# Designing a nanobody against a DUF6429 protein

The target is a bacterial DUF6429 domain-containing protein, and the sequence used here may be one domain of it.

Target sequence: MSEPEIDTDRIDEAVLALMFLTLHREYDEDWSPWRAWKSFDWDALGRLHGQDLIHDPVNKAKSVVLTAEGRQRCEDAFYRLFGKGEG

The binder is a nanobody (VHH) of 116 residues: EVQLVESGGGLVQPGRSLTLSCAASGFDVGNSFVGWYRQAPGKQRELVAAIFLLRTDEADSVKGRFTISRDNAKNSIYLQMNSLRPEDTALYYCAARLIGSIYYYWGQGTQVTVSS

Backbone model:
Amino acid sequence: MSEPEIDTDRIDEAVLALMFLTLHREYDEDWSPWRAWKSFDWDALGRLHGQDLIHDPVNKAKSVVLTAEGRQRCEDAFYRLFGKGEG
Amino acid sequence: EVQLVESGGGLVQPGRSLTLSCAASGFDVGNSFVGWYRQAPGKQRELVAAIFLLRTDEADSVKGRFTISRDNAKNSIYLQMNSLRPEDTALYYCAARLIGSIYYYWGQGTQVTVSS
């Protein structure tokens, strides 16, 4: 049996989905960008930044800013990957 | 039903300390993203501190002075506020996002007033 091929795009999607767990805004206002705590592999964060799903993660903050697309895909990926399905 | 009930607010002098408590029911604080927000008159409600699993973070404006903590057995979170300043005067809210939810639940708030 051969070694399974690893789909890194799915790994990065899982990282983005896990950002949902700490998704928050610094101000409770529509203009305040969505943030998630960054405690993930730096290469995965770099690739998500390269896809314009998060803003530059290299800084002193404990959280990363999600783009509008990143925020939506974060939520969608979380439910798709970790939801129990339709009941 | 999900409820968050804040307590511990009051009038204190600058430089003193105060501990806020938030009793939660209807969900488990131990696996939820929970925290404290505050709203001063005429200002937006801003995040002060948050806790999730084993990690905490405090806003830069209060870092080193405020500490968030959690007691899973009492299903409660706390905000220890030291070296209070007049600009910390605000209505303090406990807030939570349950795992699998996009919606924030809010308490009714507890007033902290720092004045001579």

The site spans target Phe20 to Glu29, where a helix runs into a loop, along with Trp37 on a strand, Lys62 in another loop and a helix bearing Tyr79. Numbering is sequential along each chain and follows no antibody scheme.

All structures and outcomes here are computed, not measured. Each candidate is built on the best design so far, the incumbent, and compared with it.

## CDR1 and CDR2 around target Trp37

Problem: If we swap in F33T, does the modelled binder hold the target any differently?

Solution: Yes, it is predicted to lose much of its hold. In CDR1, Phe33 rests against target Thr22, His24 and Trp37. With threonine, no reliable binding pose emerges, suggesting that a small polar side chain cannot replace the ring.

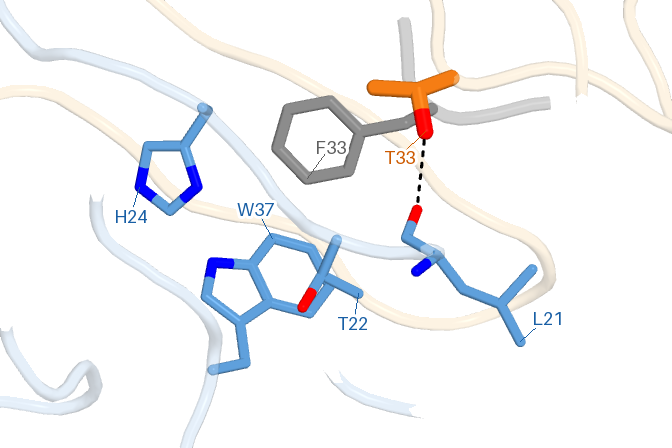
F33T beside target Thr22, His24 and Trp37, with the old side chain gray, the new one orange and target residues blue. Only one of the repeated predictions is pictured each time, with dashes for its possible hydrogen bonds; the description keeps to bonds found in a majority of the models.

Problem: Does A50F make this a better binder in the model?

Solution: No, predicted binding is no different. This CDR2 position trades alanine's contact with target Trp37 for phenylalanine's with His24, and framework Arg45 gains packing against target Asp28. The bulk fits without evident benefit.

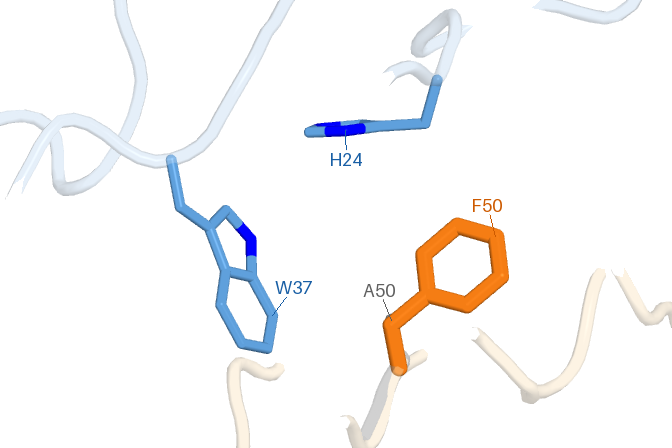
A50F with target His24 and Trp37.

Problem: Does D57Y hurt predicted binding?

Solution: Yes, it is expected to hurt. Asp57 in CDR2 lies against target Trp37 and Lys62, forming a salt bridge with the lysine. Tyrosine keeps only Trp37, which binder Ala50 stops touching. Losing the charge pair is a plausible cause.

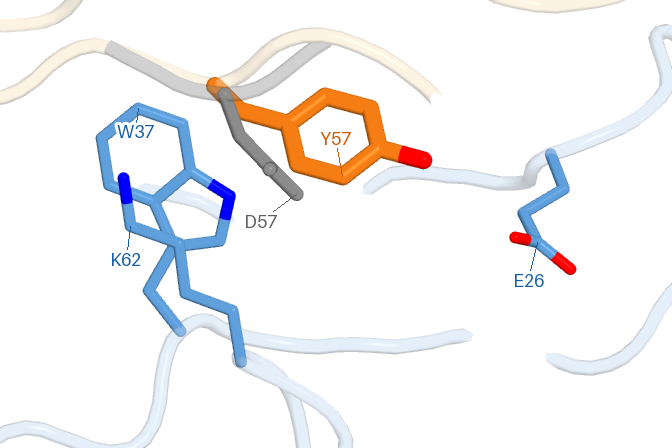
D57Y with target Glu26, Trp37 and Lys62.

Problem: Compared with the incumbent, does T56W improve computed binding?

Solution: No, predicted binding is on a par. The backbone of CDR2 Thr56 hydrogen-bonds to target Lys62, whereas tryptophan only grazes Trp37 and Lys62. That bond appears dispensable.

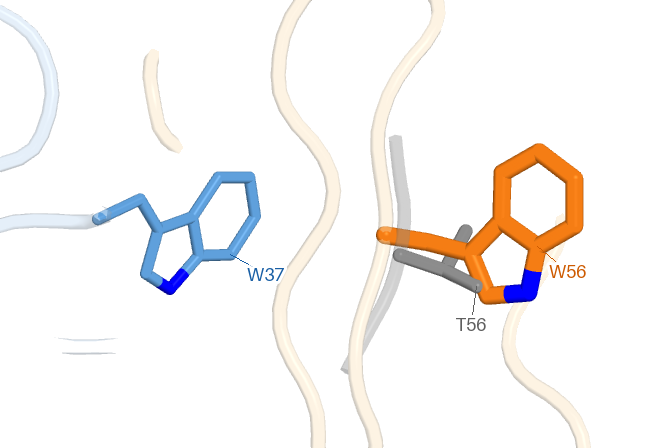
T56W with target Trp37.

## CDR3 and CDR2 along the helix and strand

Problem: Do I102L and Y104F together reduce predicted affinity?

Solution: No, computed affinity seems to increase. In CDR3, Ile102 touches target Phe20, Glu75 and Tyr79; leucine keeps Phe20 and exchanges the others for Leu23 and Trp34. Tyr104 hydrogen-bonds to the target's Leu23 backbone, while phenylalanine, lacking the hydroxyl, leans on His24. Binder Arg97 also gains a bond to the target's Leu21 backbone. Leucine's more hydrophobic surroundings may help, but neither substitution is tested alone. This candidate becomes the incumbent.

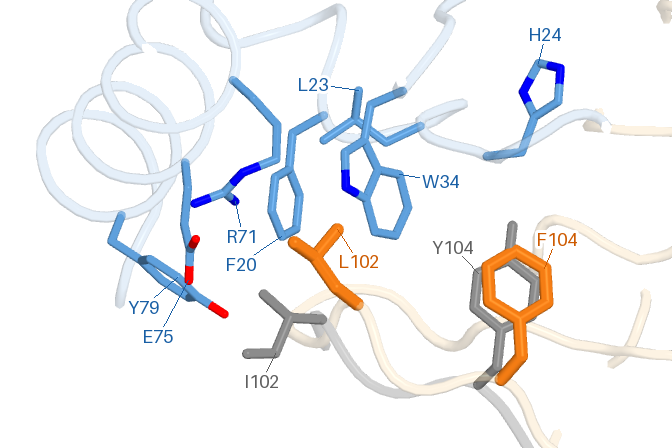
I102L and Y104F with target Phe20, Leu23, His24, Trp34, Glu75 and Tyr79.

Problem: If we swap in R55K and R97D, does the modelled hold change?

Solution: Yes, the predicted hold is far weaker. Arg55 in CDR2 lies on target Trp37 and hydrogen-bonds to Ser39, while Arg97 in CDR3 bonds to the backbone of target Phe20, Leu21 and Leu23. The candidate cannot be placed with confidence. Aspartate cannot donate hydrogen bonds to backbone carbonyls, which may matter, though R55K could share the blame.

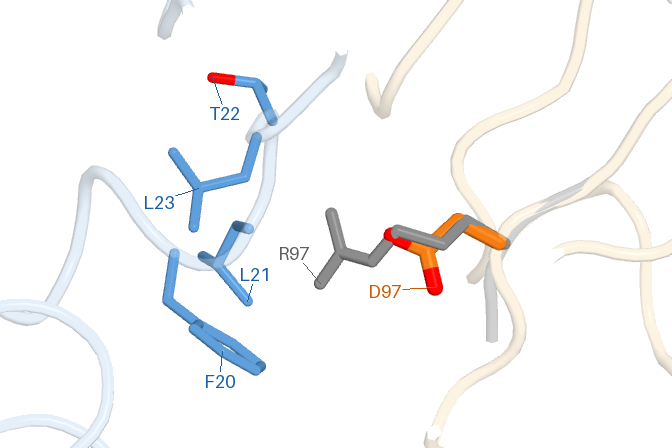
R97D laid onto the earlier design's pose, with target Phe20 to Leu23.

Problem: Does R97K make this a better binder in the model?

Solution: No, it is predicted to be no different. Lysine keeps arginine's bond to the target's Phe20 backbone, loses the others and settles against Leu23, while binder Leu102 leaves target Trp34. A long, positive hydrogen-bond donor seems sufficient here. The incumbent keeps Arg97.

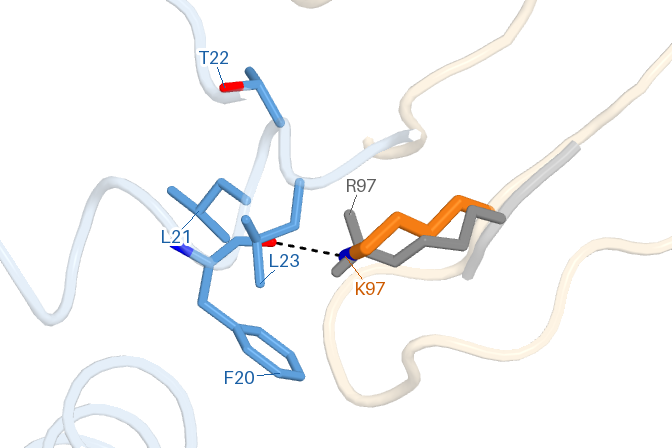
R97K with target Phe20 to Leu23.

Problem: Do F52I and R55K hurt predicted binding?

Solution: Yes, they are expected to hurt it badly. Phe52 in CDR2 meets target Leu21, Thr22 and Trp37; isoleucine exchanges Leu21 for His24. Lys55 retains the bond to target Ser39 but loses Trp37. Elsewhere, binder Phe33 loses target Thr22 and Trp37, and binder Phe104 moves from target His24 to Trp34. The disturbance seems to spread, and neither substitution can be singled out.

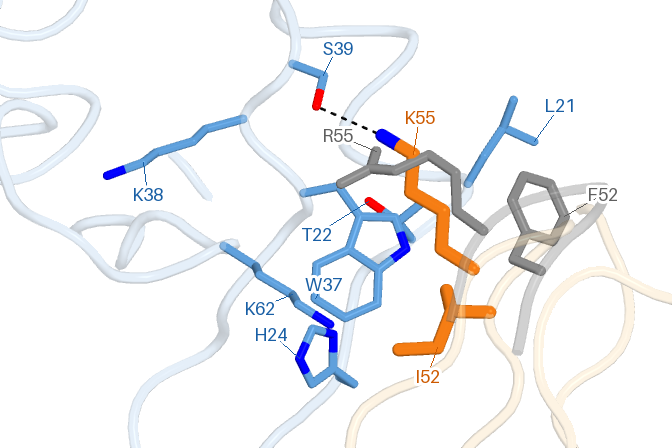
F52I and R55K with target Leu21, Thr22, His24, Trp37 and Ser39.

## The surface facing target Trp37 and Lys62

Problem: Compared with the incumbent, does F33N improve computed binding?

Solution: No, predicted binding declines sharply. Asparagine replaces the ring that meets target Thr22, His24 and Trp37, and no trustworthy pose results. As with threonine, the missing broad nonpolar surface is the likely reason.

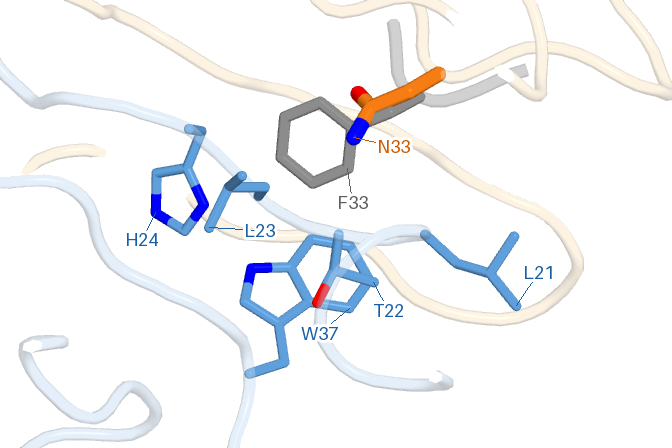
F33N with target Thr22, His24 and Trp37.

Problem: Do A50V and R55M reduce predicted affinity?

Solution: No, computed affinity seems steady. Both CDR2 positions still touch target Trp37, although methionine lacks arginine's hydrogen bond to Ser39. In this pairing, nonpolar contact appears to be enough. Neither substitution is kept.

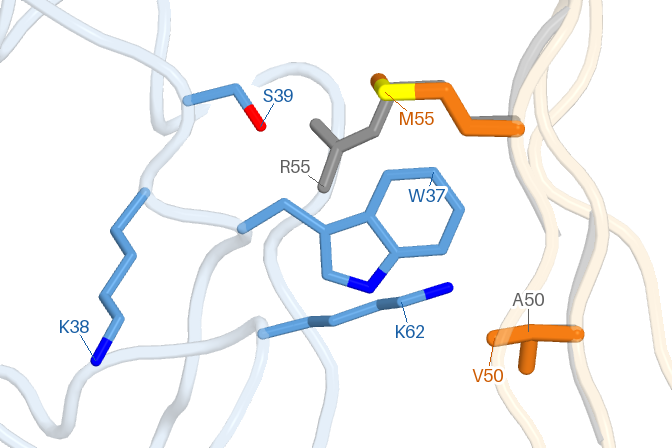
A50V and R55M with target Trp37, Ser39 and Lys62.

Problem: If we swap in I51L, does the modelled binder hold on any differently?

Solution: Not really; the predicted hold is as before. Either side chain at this CDR2 position only brushes target Trp37, so there is probably little to gain or lose.

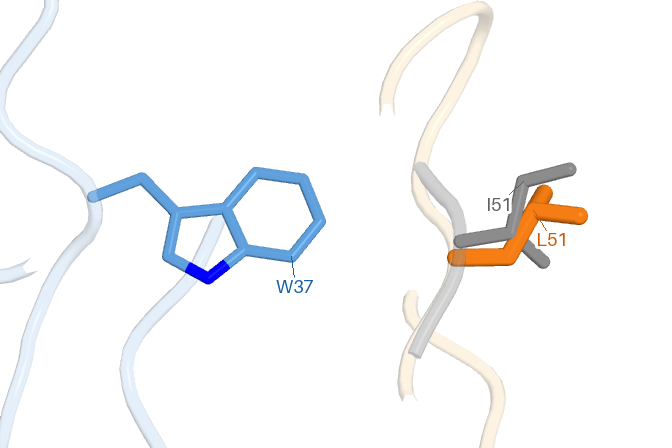
I51L with target Trp37.

Problem: Does R55E make this a better binder in the model?

Solution: Yes, it is predicted to. Glutamate keeps the contact with target Trp37 and, in place of arginine's bond to Ser39, lies against Lys62 and forms a salt bridge with it. Binder Thr56 loses its backbone bond to that lysine. Replacing a positive charge with a negative one near Lys62 probably explains the gain. R55E joins I102L and Y104F in the incumbent.

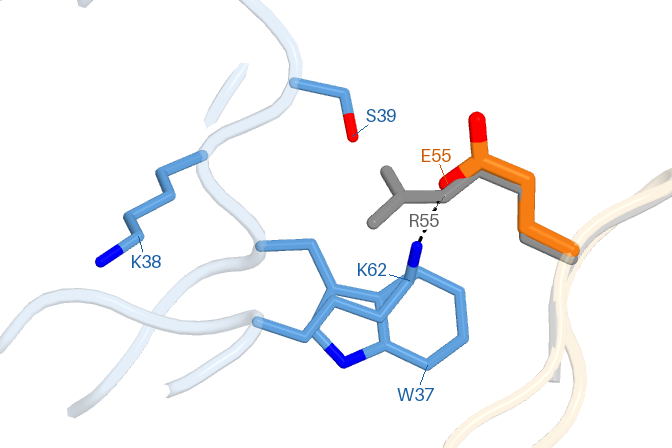
R55E with target Trp37, Ser39 and Lys62.

## CDR3 and CDR2, from target Phe20 across to Lys62

Problem: Does I99L hurt predicted binding?

Solution: No, computed binding is essentially unchanged. Ile99 in CDR3 rests on target Leu21, whereas leucine only skims Phe20, Leu21 and Phe78. The original contact seems to contribute little.

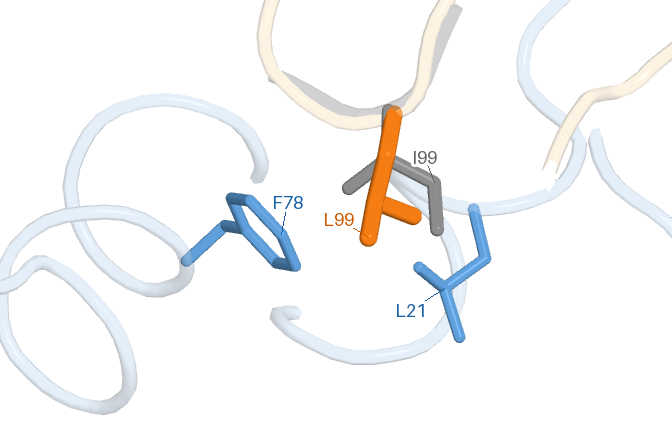
I99L with target Leu21 and Phe78.

Problem: Compared with the incumbent, does R97I improve computed binding?

Solution: No, predicted binding falls steeply. In this incumbent, Arg97 lies against target Phe20 and bonds to the backbone of Phe20 and Leu23. With isoleucine, no dependable pose is found. Its branched side chain has neither charge nor a hydrogen-bond donor, which may be why it fails where lysine is tolerated.

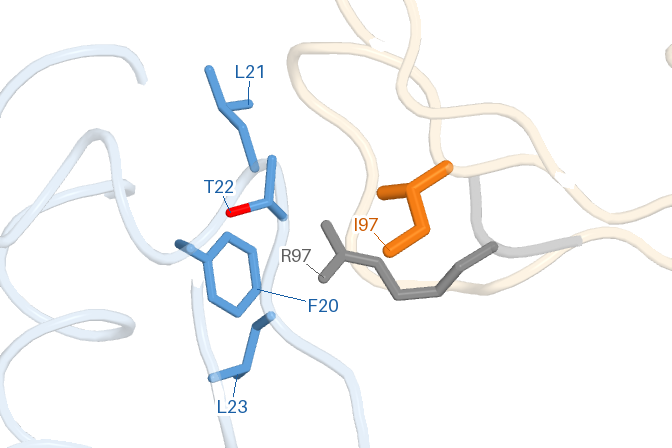
R97I with target Phe20 to Leu23.

Problem: Does F52H reduce predicted affinity?

Solution: No, modelled affinity seems steady. Histidine preserves phenylalanine's contacts with target Leu21, Thr22 and Trp37, suggesting that a flat ring serves here even when more polar. The incumbent keeps Phe52.

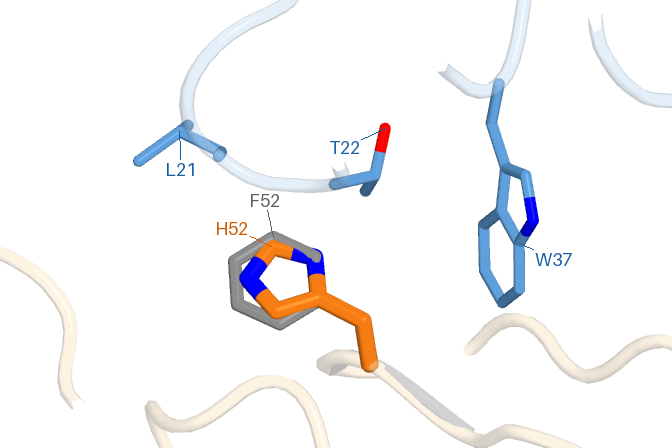
F52H with target Leu21, Thr22 and Trp37.

Problem: If we swap in D57K and F104P, does the modelled hold change?

Solution: Yes, much of the predicted hold is lost. Binder Asp57 touches target Trp37 and Lys62; lysine keeps Trp37 and bonds to Ser63, but brings its positive charge close to target Arg35. Binder Phe104 rests on target His24, whereas proline makes no lasting contact. Binder Glu55 also loses its packing and salt bridge with target Lys62, and binder Leu102 loses target Leu23. Repulsion and a distorted CDR3 could both contribute.

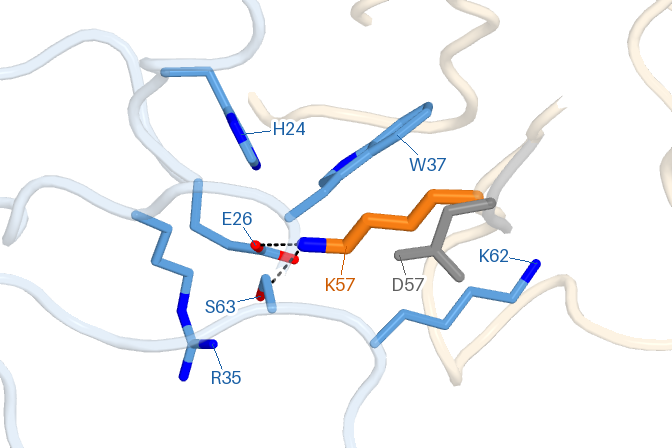
D57K with target Arg35, Trp37, Lys62 and Ser63.

Problem: Do R97Y and G100R make this a better binder in the model?

Solution: No, it is predicted to be a worse one. Tyr97 keeps the bond to the target's Phe20 backbone and touches Leu21 and Leu23, but loses the Leu23 bond. The backbone of CDR3 Gly100 bonds to target Tyr79, which Arg100 hardly reaches. Binder Ile99 takes over that bond and meets target Phe20, while binder Leu102 leaves target Leu23 and Trp34 for Glu75. CDR3 appears to shift unfavorably, and either substitution could be responsible.

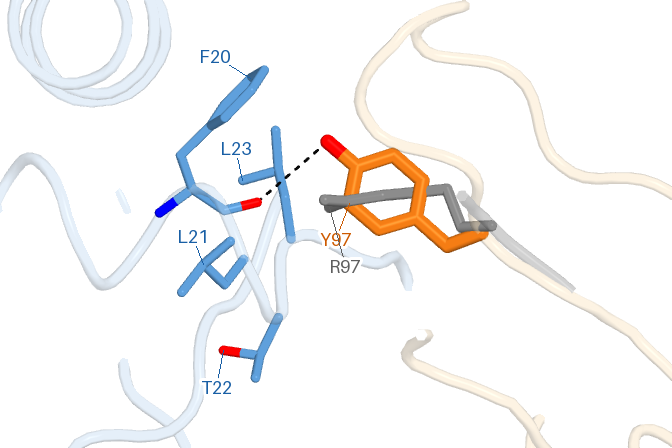
R97Y with target Phe20 to Leu23.

## The whole interface

The best design carries R55E, I102L and Y104F: EVQLVESGGGLVQPGRSLTLSCAASGFDVGNSFVGWYRQAPGKQRELVAAIFLLETDEADSVKGRFTISRDNAKNSIYLQMNSLRPEDTALYYCAARLIGSLYFYWGQGTQVTVSS

It is predicted to bind far better than the starting design, with moderate confidence in the modelled interface.

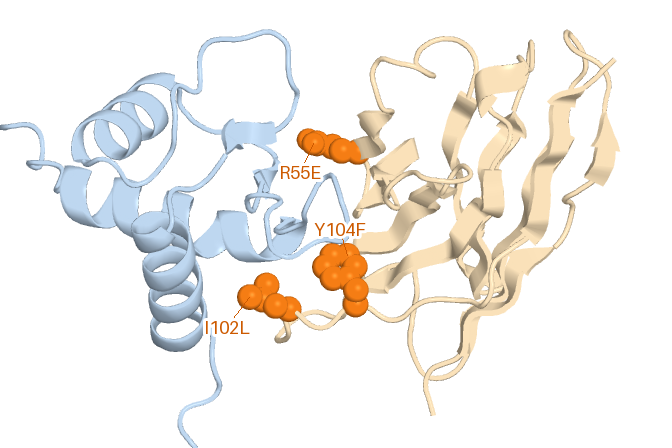
The final complex, with the target pale blue, the binder pale orange and side chains that differ from the start as orange spheres.

The predictions favor rings against the target's Thr22 and Trp37 surface: phenylalanine at binder position 33, and phenylalanine or histidine at 52. They favor acidic residues at 55 and 57 near target Lys62, and arginine or lysine at 97 to reach the target backbone around Phe20. Binder Leu102 and Phe104 are favored as a pair. Framework residues Tyr37, Gln44 to Leu47 and Trp106 engage the target loop from Arg25 to Glu29, though no candidate tests them.

Binder positions 50, 51, 56 and 99 tolerate the substitutions tried without predicted gain. The predictions argue against small polar residues at 33, isoleucine at 97 and tyrosine at 57. Judged only as pairs, R55K with R97D or F52I, D57K with F104P, and R97Y with G100R are also best avoided.